Designing a minibinder against ribosomal protein bL9

An isoleucine on a strand of the target lies beneath the binder's fourth helix, offering it a branched, nonpolar surface. The target is the large ribosomal subunit protein bL9 from Actinomycetes, and the binder is a helical protein of 92 residues. Nothing here comes from a binding experiment: every structure and every effect is computed.

Target sequence: MKLILTADVDNLGAPGDTVEVKDGYGRNYLLPRGLAIVASRGAQKQVEGIRRAQEARRVRDLDHANELKQAIEGLSAVSLSVKTAGTGKLFGSVTQSDVAAAIKAAGGPVIDKRSIELPKSHIKSTGKHTIAVHLHPDVTAKFDLQVDAAAS

Starting binder: SDEEEELFREFYRLLRSGNSKFSKLAARLLYKYQEKGDLEKYEKAFKRFVRIMEKVIEEEKDEERKASYQLYLNFLKIQHEQYLEMLRREAQ

Co-folded model of the target and the binder:
């Protein structure tokens, strides 16, 4: 019998897959447990359309994240100027908003500031700091942020 | 029944937590009524699962999880249509 899986089934497939199984396995195990539905022509067409739309969205989201990564990592210089106490220490710390603005000012893309990973101790000194931007579960951009002392 | 109400509460809780075991709860109840030939109870349970799914989908902010729930809602509706078609064929 032909079935469409509605859940992951070991050694058989994933949700939305059409599978051919022995009638006993389908009728006495897969269907009663809600692990599959009957793969009628209408059901297959409906599920195929839904899966195609979901996959196209996944590809666009990943492609967009990779484009942002390339744009960020392609920047020649990302810097910001802050006021210091004269010893190289900052009066405050560099925020996610400051870094997002620095990326944009360097010609980079507009990104969600919450994607920016700052060091646990925060940025509290001048110099070069490596910053990570989490654009997707599978895509992270890394760049060096130059923190300079502002002229008084 | 009290047991059925507990099942619907657990279904909602599993959906909200992202636990995929919610489908086993729905399948168990719907299959029970399908096996007994109790169309009235099947329809009532089905409509309630749909209402819960629609509420959770509307509230869900994680787009990947939302898409997964929309797919499952369609599976649930297709399964319902297949059950009704089976009943019509048996009545002829």
């Amino acid at each position: 019998m032909k079935l469409i899986l509605t859940a992951d089934v070991d050694n058989l497939g994933a949700p939305g897959d059409t599978v051919e199984v022995k009638d006993g396995y389908g009728r006495n195990y897969l269907l009663p447990r809600g692990l599959a539905i009957v793969a009628s022509r209408g059901a297959q067409k409906q599920v195929e359309g839904i899966r195609r739309a979901q996959e196209a969205r996944r590809v666009r989201d990943l492609d967009h994240a990779n484009e942002l990564k390339q744009a960020i990592e392609g920047l020649s210089a990302v810097s910001l100027s802050v006021k210091t106490a004269g010893t190289g220490k900052l009066f405050g710390s560099v925020t996610q908003s400051d870094v997002a603005a620095a990326i944009k000012a360097a010609g980079g893309p507009v990104i969600d500031k919450r994607s920016i990973e700052l060091p646990k101790s925060h940025i509290k000194s001048t110099g070069k700091h490596t910053i990570a931007v989490h654009l997707h579960p599978d895509v992270t951009a890394k760049f060096d942020l130059q923190v300079d002392a502002a002229a008084s | 029944s009290d047991e059925e109400e507990e099942l619907f509460r657990e279904f909602y809780r599993l959906l909200r937590s992202g636990n995929s075991k919610f489908s086993k709860l729905a399948a168990r109840l719907l299959y029970k009524y399908q096996e007994k030939g109790d169309l009235e109870k099947y329809e009532k349970a089905f409509k309630r699962f749909v209402r819960i799914m629609e509420k959770v989908i509307e509230e869900e902010k994680d787009e990947e999880r939302k898409a997964s729930y929309q797919l499952y809602l369609n599976f649930l509706k297709i399964q319902h249509e297949q059950y009704l078609e089976m009943l019509r064929r048996e009545a002829q």

That isoleucine is the target's Ile37. At the start, the binder's Ile78 and Gln79 rest against it, and Gln82 hydrogen bonds to the backbone of the neighbouring target residue, Val38. Earlier in the same binder helix, Phe75 meets the target's Thr6 and Val47, while Leu71 and Asn74 meet its Ile50. The binder's Ala67 makes a backbone hydrogen bond to the target's Gln54, and Glu63 pairs with the target's Arg57. From the binder's second helix, Ala27 and Tyr31 touch the target's Gly34 and Pro32.

Every substitution is made in the binder, and each trial is compared with the parent sequence, meaning the best design up to that point.

Trial 1 combines tyrosine 31 to tryptophan with phenylalanine 75 to lysine. The predicted verdict is an impaired binder. The variant cannot be placed reliably on the target, so its contacts are unknown. A charged lysine seems a poor replacement for a ring lying against the target's Thr6 and Val47, but the larger tryptophan could also crowd the target's Pro32. Either may be responsible.

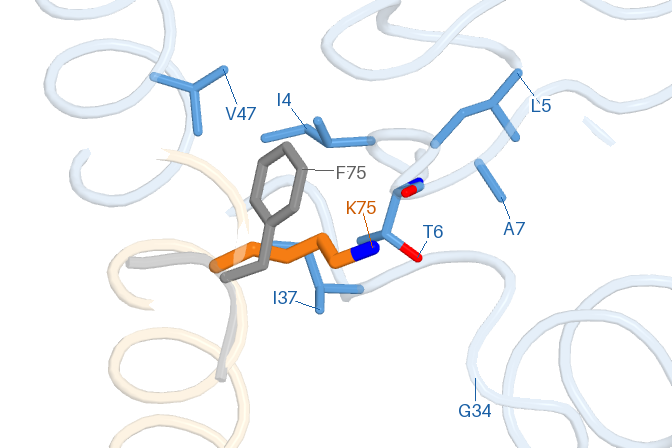
Phenylalanine 75 to lysine near the target's Thr6, Ile37 and Val47, with the variant laid onto the earlier pose; in the close-ups the old side chain is gray, the new one orange and the target's residues blue. In every panel, a dashed line is a polar contact in that particular model; only those that persist from model to model count as bonds in the text.

Trial 2 changes glutamine 79 to methionine. Of the two, parent and variant, the variant is predicted to bind far better. Glutamine lies against the target's Ile37; methionine keeps that contact and also reaches the target's Thr6. A flexible, nonpolar chain probably suits this surface better than an amide, which must shed water to sit there. The binder's Leu71 loses touch with the target's Ile50, yet the balance is favorable, and Met79 enters the parent sequence.

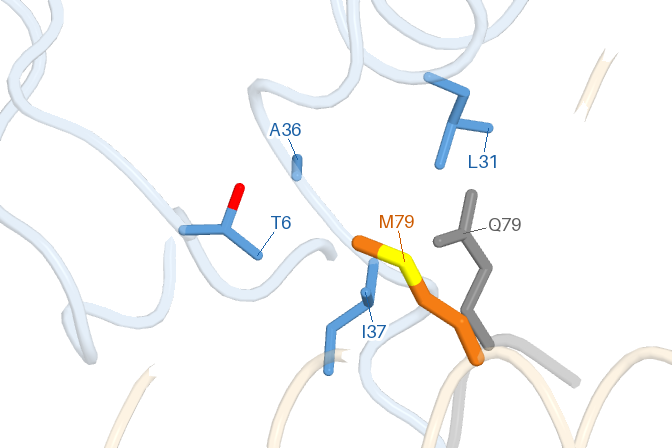
Glutamine 79 to methionine, with the target's Thr6, Leu31, Ala36 and Ile37.

In trial 3, glutamate 35 to glutamine, together with glutamine 70 to glutamate, yields a tighter binder in the prediction. Position 35, in the second helix, has no lasting contact with the target in either form. Gln70 only grazes the target's Gln54, whereas Glu70 hydrogen bonds to it and forms a salt bridge with the target's Arg57. Charge pairing is a plausible explanation, although this trial cannot separate the two substitutions. Both are carried forward.

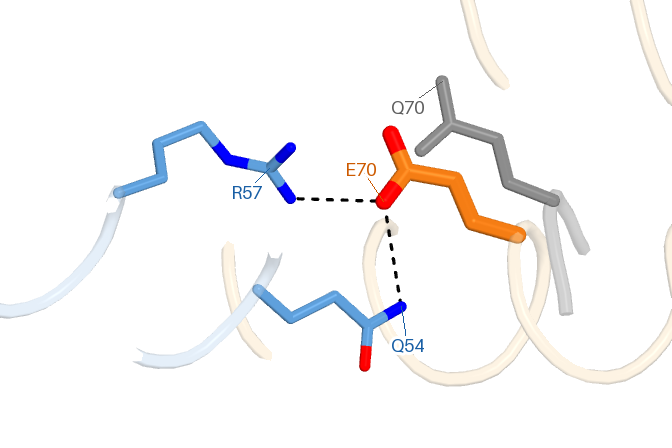
Glutamine 70 to glutamate, with the target's Gln54 and Arg57.

Trial 4 pairs glutamate 63 to aspartate with asparagine 74 to tyrosine. The computed verdict is a severely impaired binder. Position 63 stays close to the like charge of the target's Asp61, and position 74 still meets the target's Ile50, but the binder's Glu70 loses its hydrogen bond to the target's Gln54. The bulky tyrosine may displace the helix, or the shorter acid may sit badly; the contacts do not settle which.

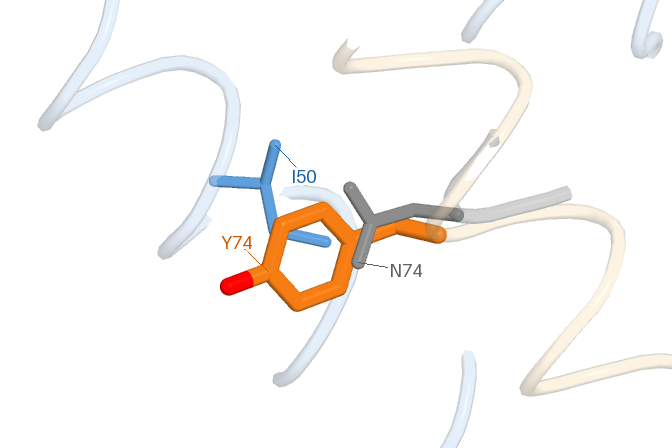
Asparagine 74 to tyrosine, with the target's Ile50.

Trial 5 changes alanine 67 to serine. Between parent and variant, neither is predicted to be the better binder. The backbone hydrogen bond to the target's Gln54 remains, and serine adds one to the target's Arg57. A new hydrogen bond often just replaces one with water, which may be why it earns nothing here. The parent keeps alanine.

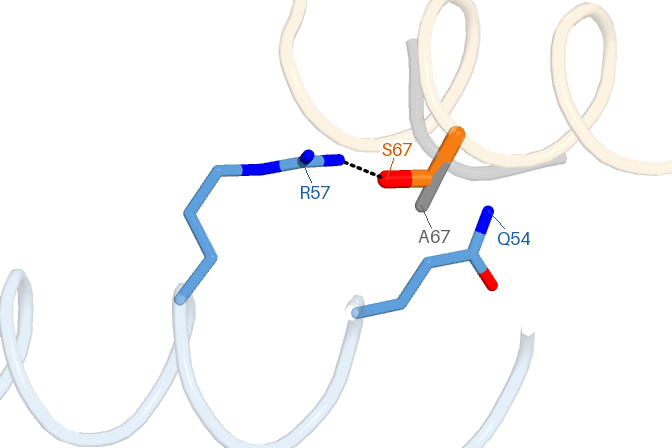
Alanine 67 to serine, with the target's Gln54 and Arg57.

In trial 6, arginine 28 to glycine gives a binder expected to match the parent sequence. Neither residue keeps contact with the target from this position in the second helix. Glycine generally destabilizes helices, but no cost shows here, and with no gain either, arginine stays.

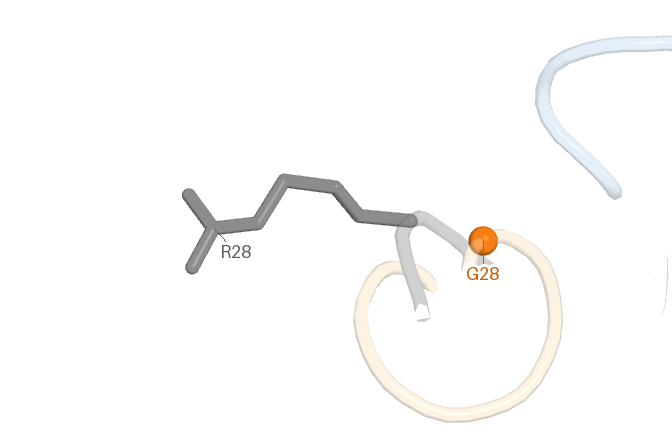
Arginine 28 to glycine, with no target residue near enough to draw.

Trial 7 joins phenylalanine 75 to asparagine with glutamine 82 to leucine. The verdict, as modelled, is a much weaker binder, for which no dependable arrangement on the target emerges. In the parent, Phe75 covers the target's Thr6, Pro15 and Val47, and Gln82 bonds to the backbone of the target's Val38. Asparagine offers little nonpolar surface, and leucine's side chain cannot hydrogen bond, so either substitution could do the damage.

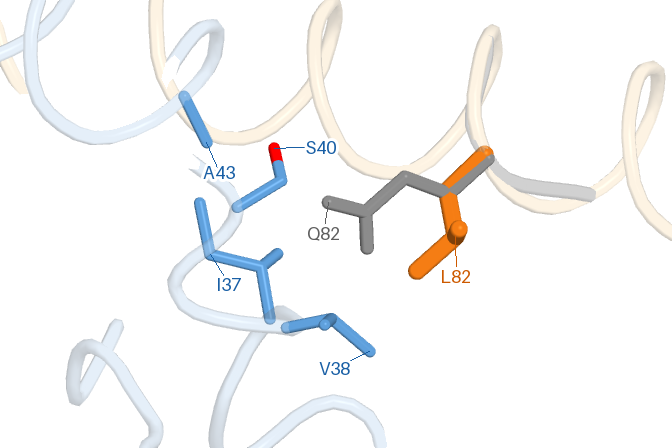
Glutamine 82 to leucine near the target's Ile37, Val38, Ser40 and Ala43, with the variant laid onto the earlier pose.

Trial 8 changes tyrosine 72 to phenylalanine. The prediction prefers neither parent nor variant. Both rings just brush the target's Thr6, so the hydroxyl appears dispensable. Elsewhere, the binder's Lys24 and Phe75 pick up the target's Leu35 and Gly16 respectively, while Met79 leaves the target's Gly34. Tyrosine is retained.

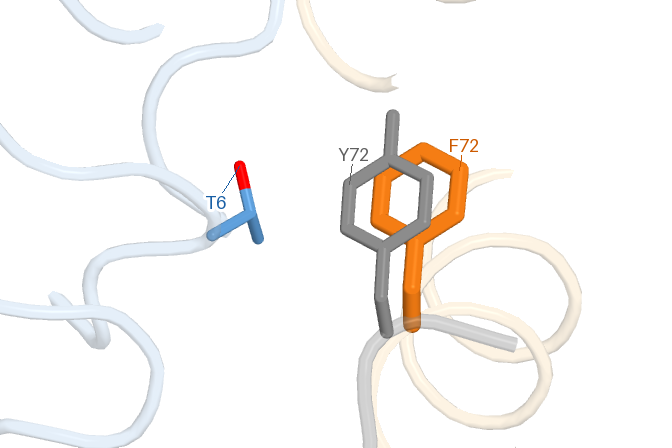
Tyrosine 72 to phenylalanine, with the target's Thr6.

In trial 9, glutamine 82 to arginine yields a looser predicted binder. Arginine lies against the target's Ile37 and gives up the hydrogen bond to the backbone of Val38. The binder's Ile78 and Met79 both lose the target's Ile37, and Glu70 loses its bond to the target's Gln54. New contacts from the binder's Ser20 and Ser23 to the target's Asp8 and Ala7 do not compensate. Because this substitution comes alone, it suggests that Gln82 helps hold the helix in register.

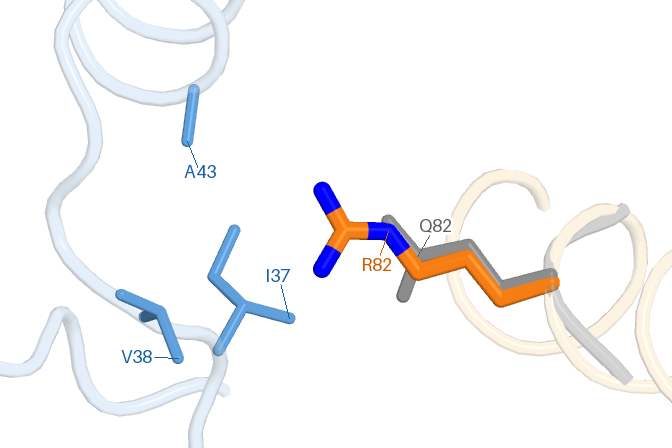
Glutamine 82 to arginine near the target's Ile37, Val38 and Ala43, with the old binder laid onto the new pose.

Trial 10 is the leucine 14 to alanine variant. The predicted verdict is an equivalent binder. This position in the first helix stays out of the interface with either side chain, which probably explains the indifference. The parent keeps leucine.

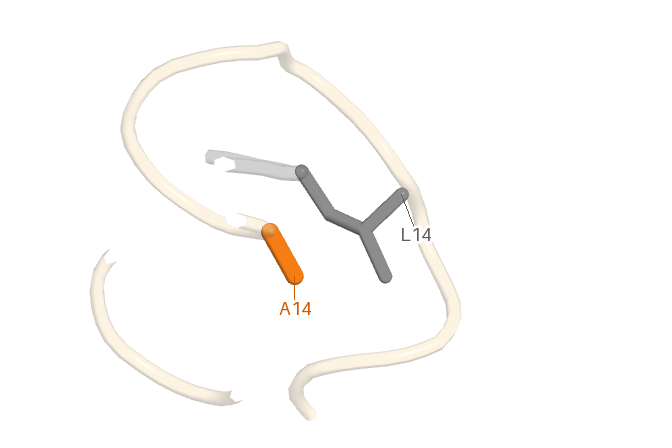
Leucine 14 to alanine, with no target residue within drawing range.

Trial 11 combines glutamate 63 to histidine with glutamine 82 to tryptophan. Of the two designs, the parent is predicted to bind far better, and the variant's position on the target is uncertain. Histidine removes a negative charge near the target's Asp61, which might be expected to help, while tryptophan puts a large ring where an amide meets the backbone of the target's Val38. Trial 9 makes position 82 the likelier culprit, without proving it.

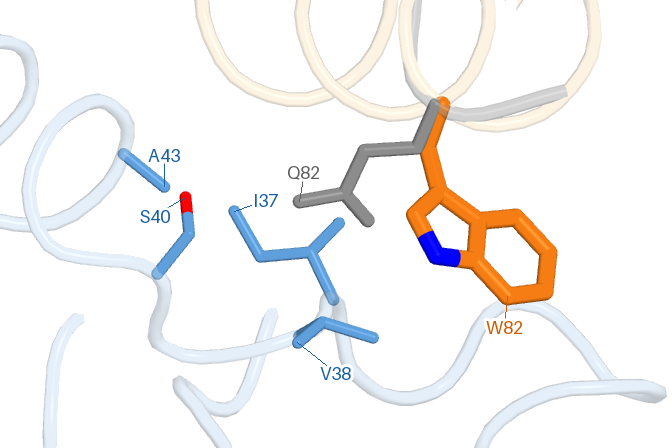
Glutamine 82 to tryptophan near the target's Ile37, Val38, Ser40 and Ala43, with the variant laid onto the earlier pose.

In trial 12, phenylalanine 75 to leucine produces a binder computed to be on a par with the parent. Leucine keeps the target's Thr6 and Pro15 but no longer reaches Val47. The binder's Ser23 and Tyr31 gain the target's Ala7 and Arg33 respectively, and Glu70 loses its bond to the target's Gln54. Nonpolar character seems to matter more here than an aromatic ring. Phenylalanine stays.

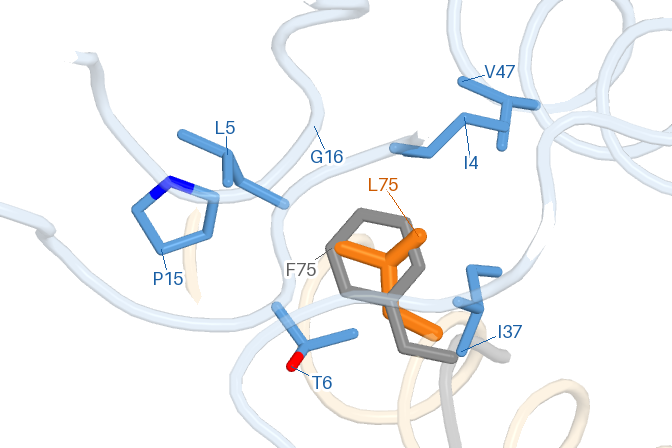
Phenylalanine 75 to leucine, with target residues including Thr6, Pro15 and Val47.

Trial 13 is the glutamate 70 to threonine variant. The modelled verdict is an equivalent binder. Threonine hardly reaches the target's Gln54, and both the hydrogen bond and the salt bridge to the target's Arg57 disappear. The binder's Glu63 also moves away from the target's Asp61, and that relief may offset the loss. Glu70 remains in the parent, but its salt bridge appears dispensable, a reason for caution about crediting it in trial 3.

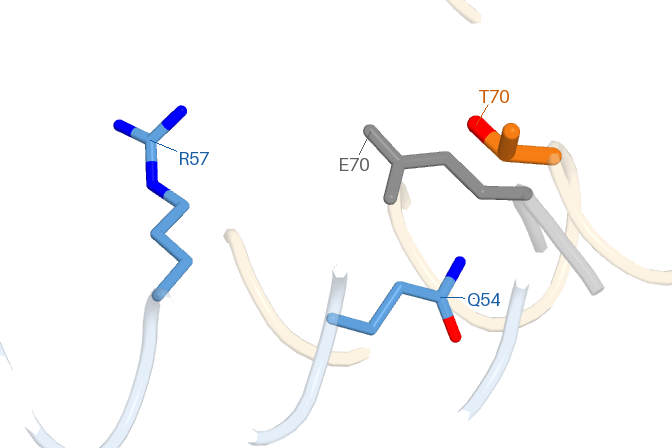
Glutamate 70 to threonine, with the target's Gln54 and Arg57.

Trial 14 changes asparagine 74 to leucine. Of parent and variant, the better predicted binder is the variant. Asparagine touches only the target's Ile50, whereas leucine lies across Gln46, Val47 and Ile50 on the target helix. The binder's Phe75 trades the target's Val47 for Ile4, and Ala67 settles against the target's Gln54. Leucine probably fits this largely nonpolar patch without the bulk of the tyrosine in trial 4, and it also favors a helix more than asparagine does. Leu74 joins the parent sequence.

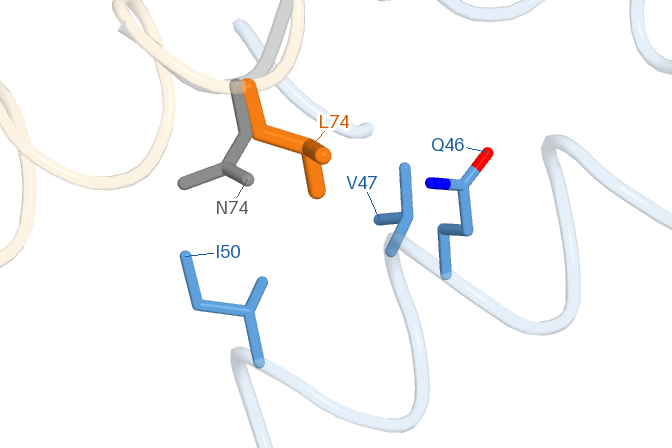
Asparagine 74 to leucine, with the target's Gln46, Val47 and Ile50.

In trial 15, phenylalanine 75 to leucine, now beside Leu74, yields a binder predicted to equal the parent. Leucine holds the target's Thr6 and Pro15 but loses Ile4. The binder's Leu71, Tyr31 and Ser20 gain the target's Val47, Arg33 and Asp8 respectively, perhaps making up the difference. The parent is unchanged.

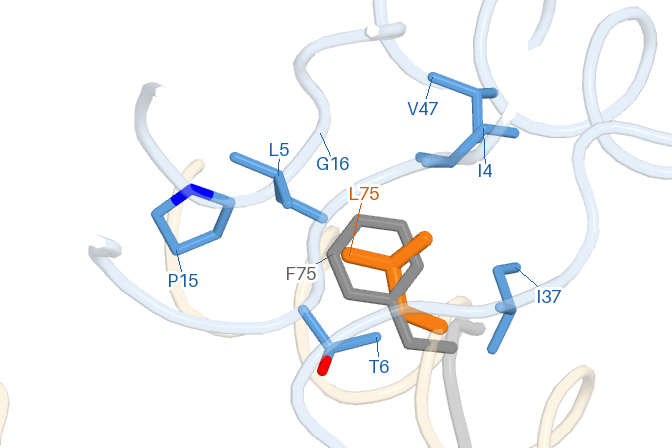
Phenylalanine 75 to leucine, with target residues including Ile4, Thr6 and Pro15.

Trial 16 pairs alanine 67 to serine with phenylalanine 75 to leucine. The computed verdict is an equivalent binder. Serine adds hydrogen bonds to the target's Arg57 and Arg58, while Leu75 keeps only the target's Thr6, and Leu74 loses the target's Val47. The binder's Ser20, Ser23 and Tyr31 gain contacts with the target's Asp8, Ala7 and Arg33. The reshuffling brings no net benefit, so neither substitution is kept.

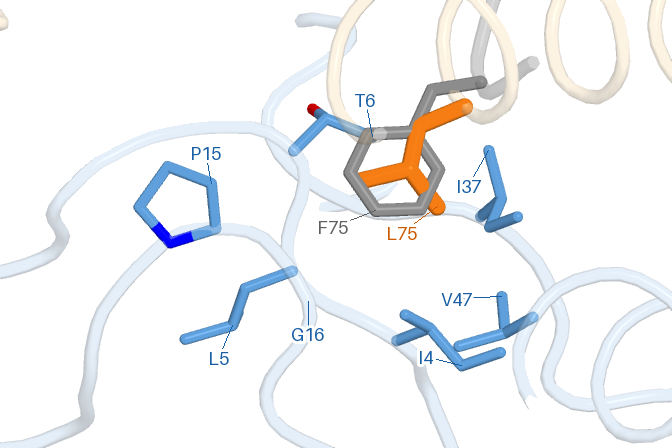
Phenylalanine 75 to leucine in the double variant, with target residues including Ile4, Thr6, Pro15 and Val47.

Trial 17 applies tyrosine 72 to phenylalanine to the current parent. Neither design is predicted to bind better than the other. The faint contact with the target's Thr6 fades, consistent with a position at the margin of the site. A new salt bridge between the binder's Glu63 and the target's Arg58 brings no evident advantage, and tyrosine stays.

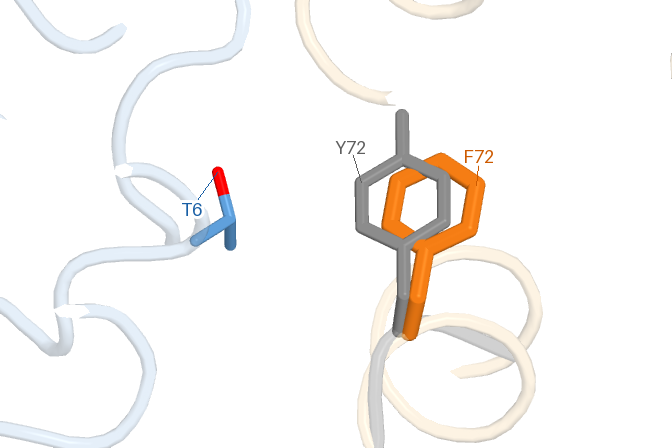
Tyrosine 72 to phenylalanine, beside the target's Thr6.

In trial 18, alanine 67 to serine alone gives a binder expected to be equivalent to the parent. Serine preserves the contacts with the target's Gln54 and adds hydrogen bonds to Arg57 and Arg58. As before, these bonds may be worth little more than the ones to water that they replace. Alanine is retained.

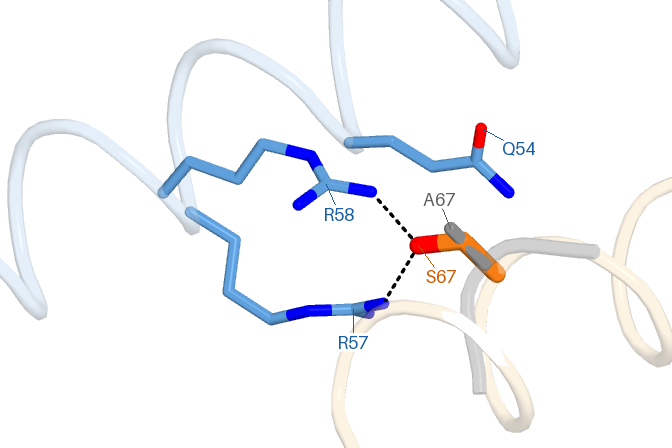
Alanine 67 to serine, with the target's Gln54, Arg57 and Arg58.

The best design overall comes from trial 14. It carries glutamate 35 to glutamine, glutamine 70 to glutamate, asparagine 74 to leucine and glutamine 79 to methionine. It is predicted to bind far better than the starting binder, with a confidently modelled interface.

Final binder: SDEEEELFREFYRLLRSGNSKFSKLAARLLYKYQQKGDLEKYEKAFKRFVRIMEKVIEEEKDEERKASYELYLLFLKIMHEQYLEMLRREAQ

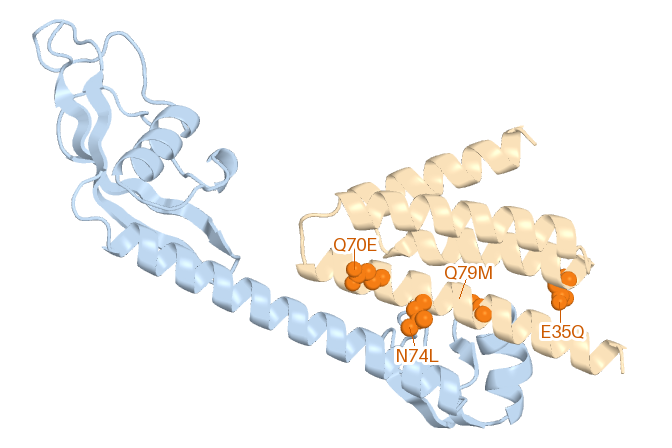
The whole final complex, with the target pale blue, the binder pale orange and the side chains that differ from the start as orange spheres.

The predictions favor a binder whose fourth helix presents a nonpolar face to this target. The clearest gains come from methionine at binder position 79, against the target's Thr6, Gly34 and Ile37, and leucine at 74, against the target's Gln46, Val47 and Ile50. Between them, position 75 accepts phenylalanine or leucine over the target's Thr6 and Pro15. The binder's Leu71 and Ile78 complete this face, though neither is varied. At position 82 the predictions favor glutamine, whose amide can bond to the backbone of the target's Val38.

The polar end, around the target's Gln54 and Arg57, is more permissive: alanine or serine serves at binder position 67, and glutamate or threonine at 70. Additional hydrogen bonds there bring no predicted gain, nor do the substitutions tried at positions 14, 28 and 72. The predictions argue directly against arginine at 82. With less certainty, since each comes paired with another substitution, they discourage tryptophan at 31, aspartate or histidine at 63, tyrosine at 74, lysine or asparagine at 75, and leucine or tryptophan at 82.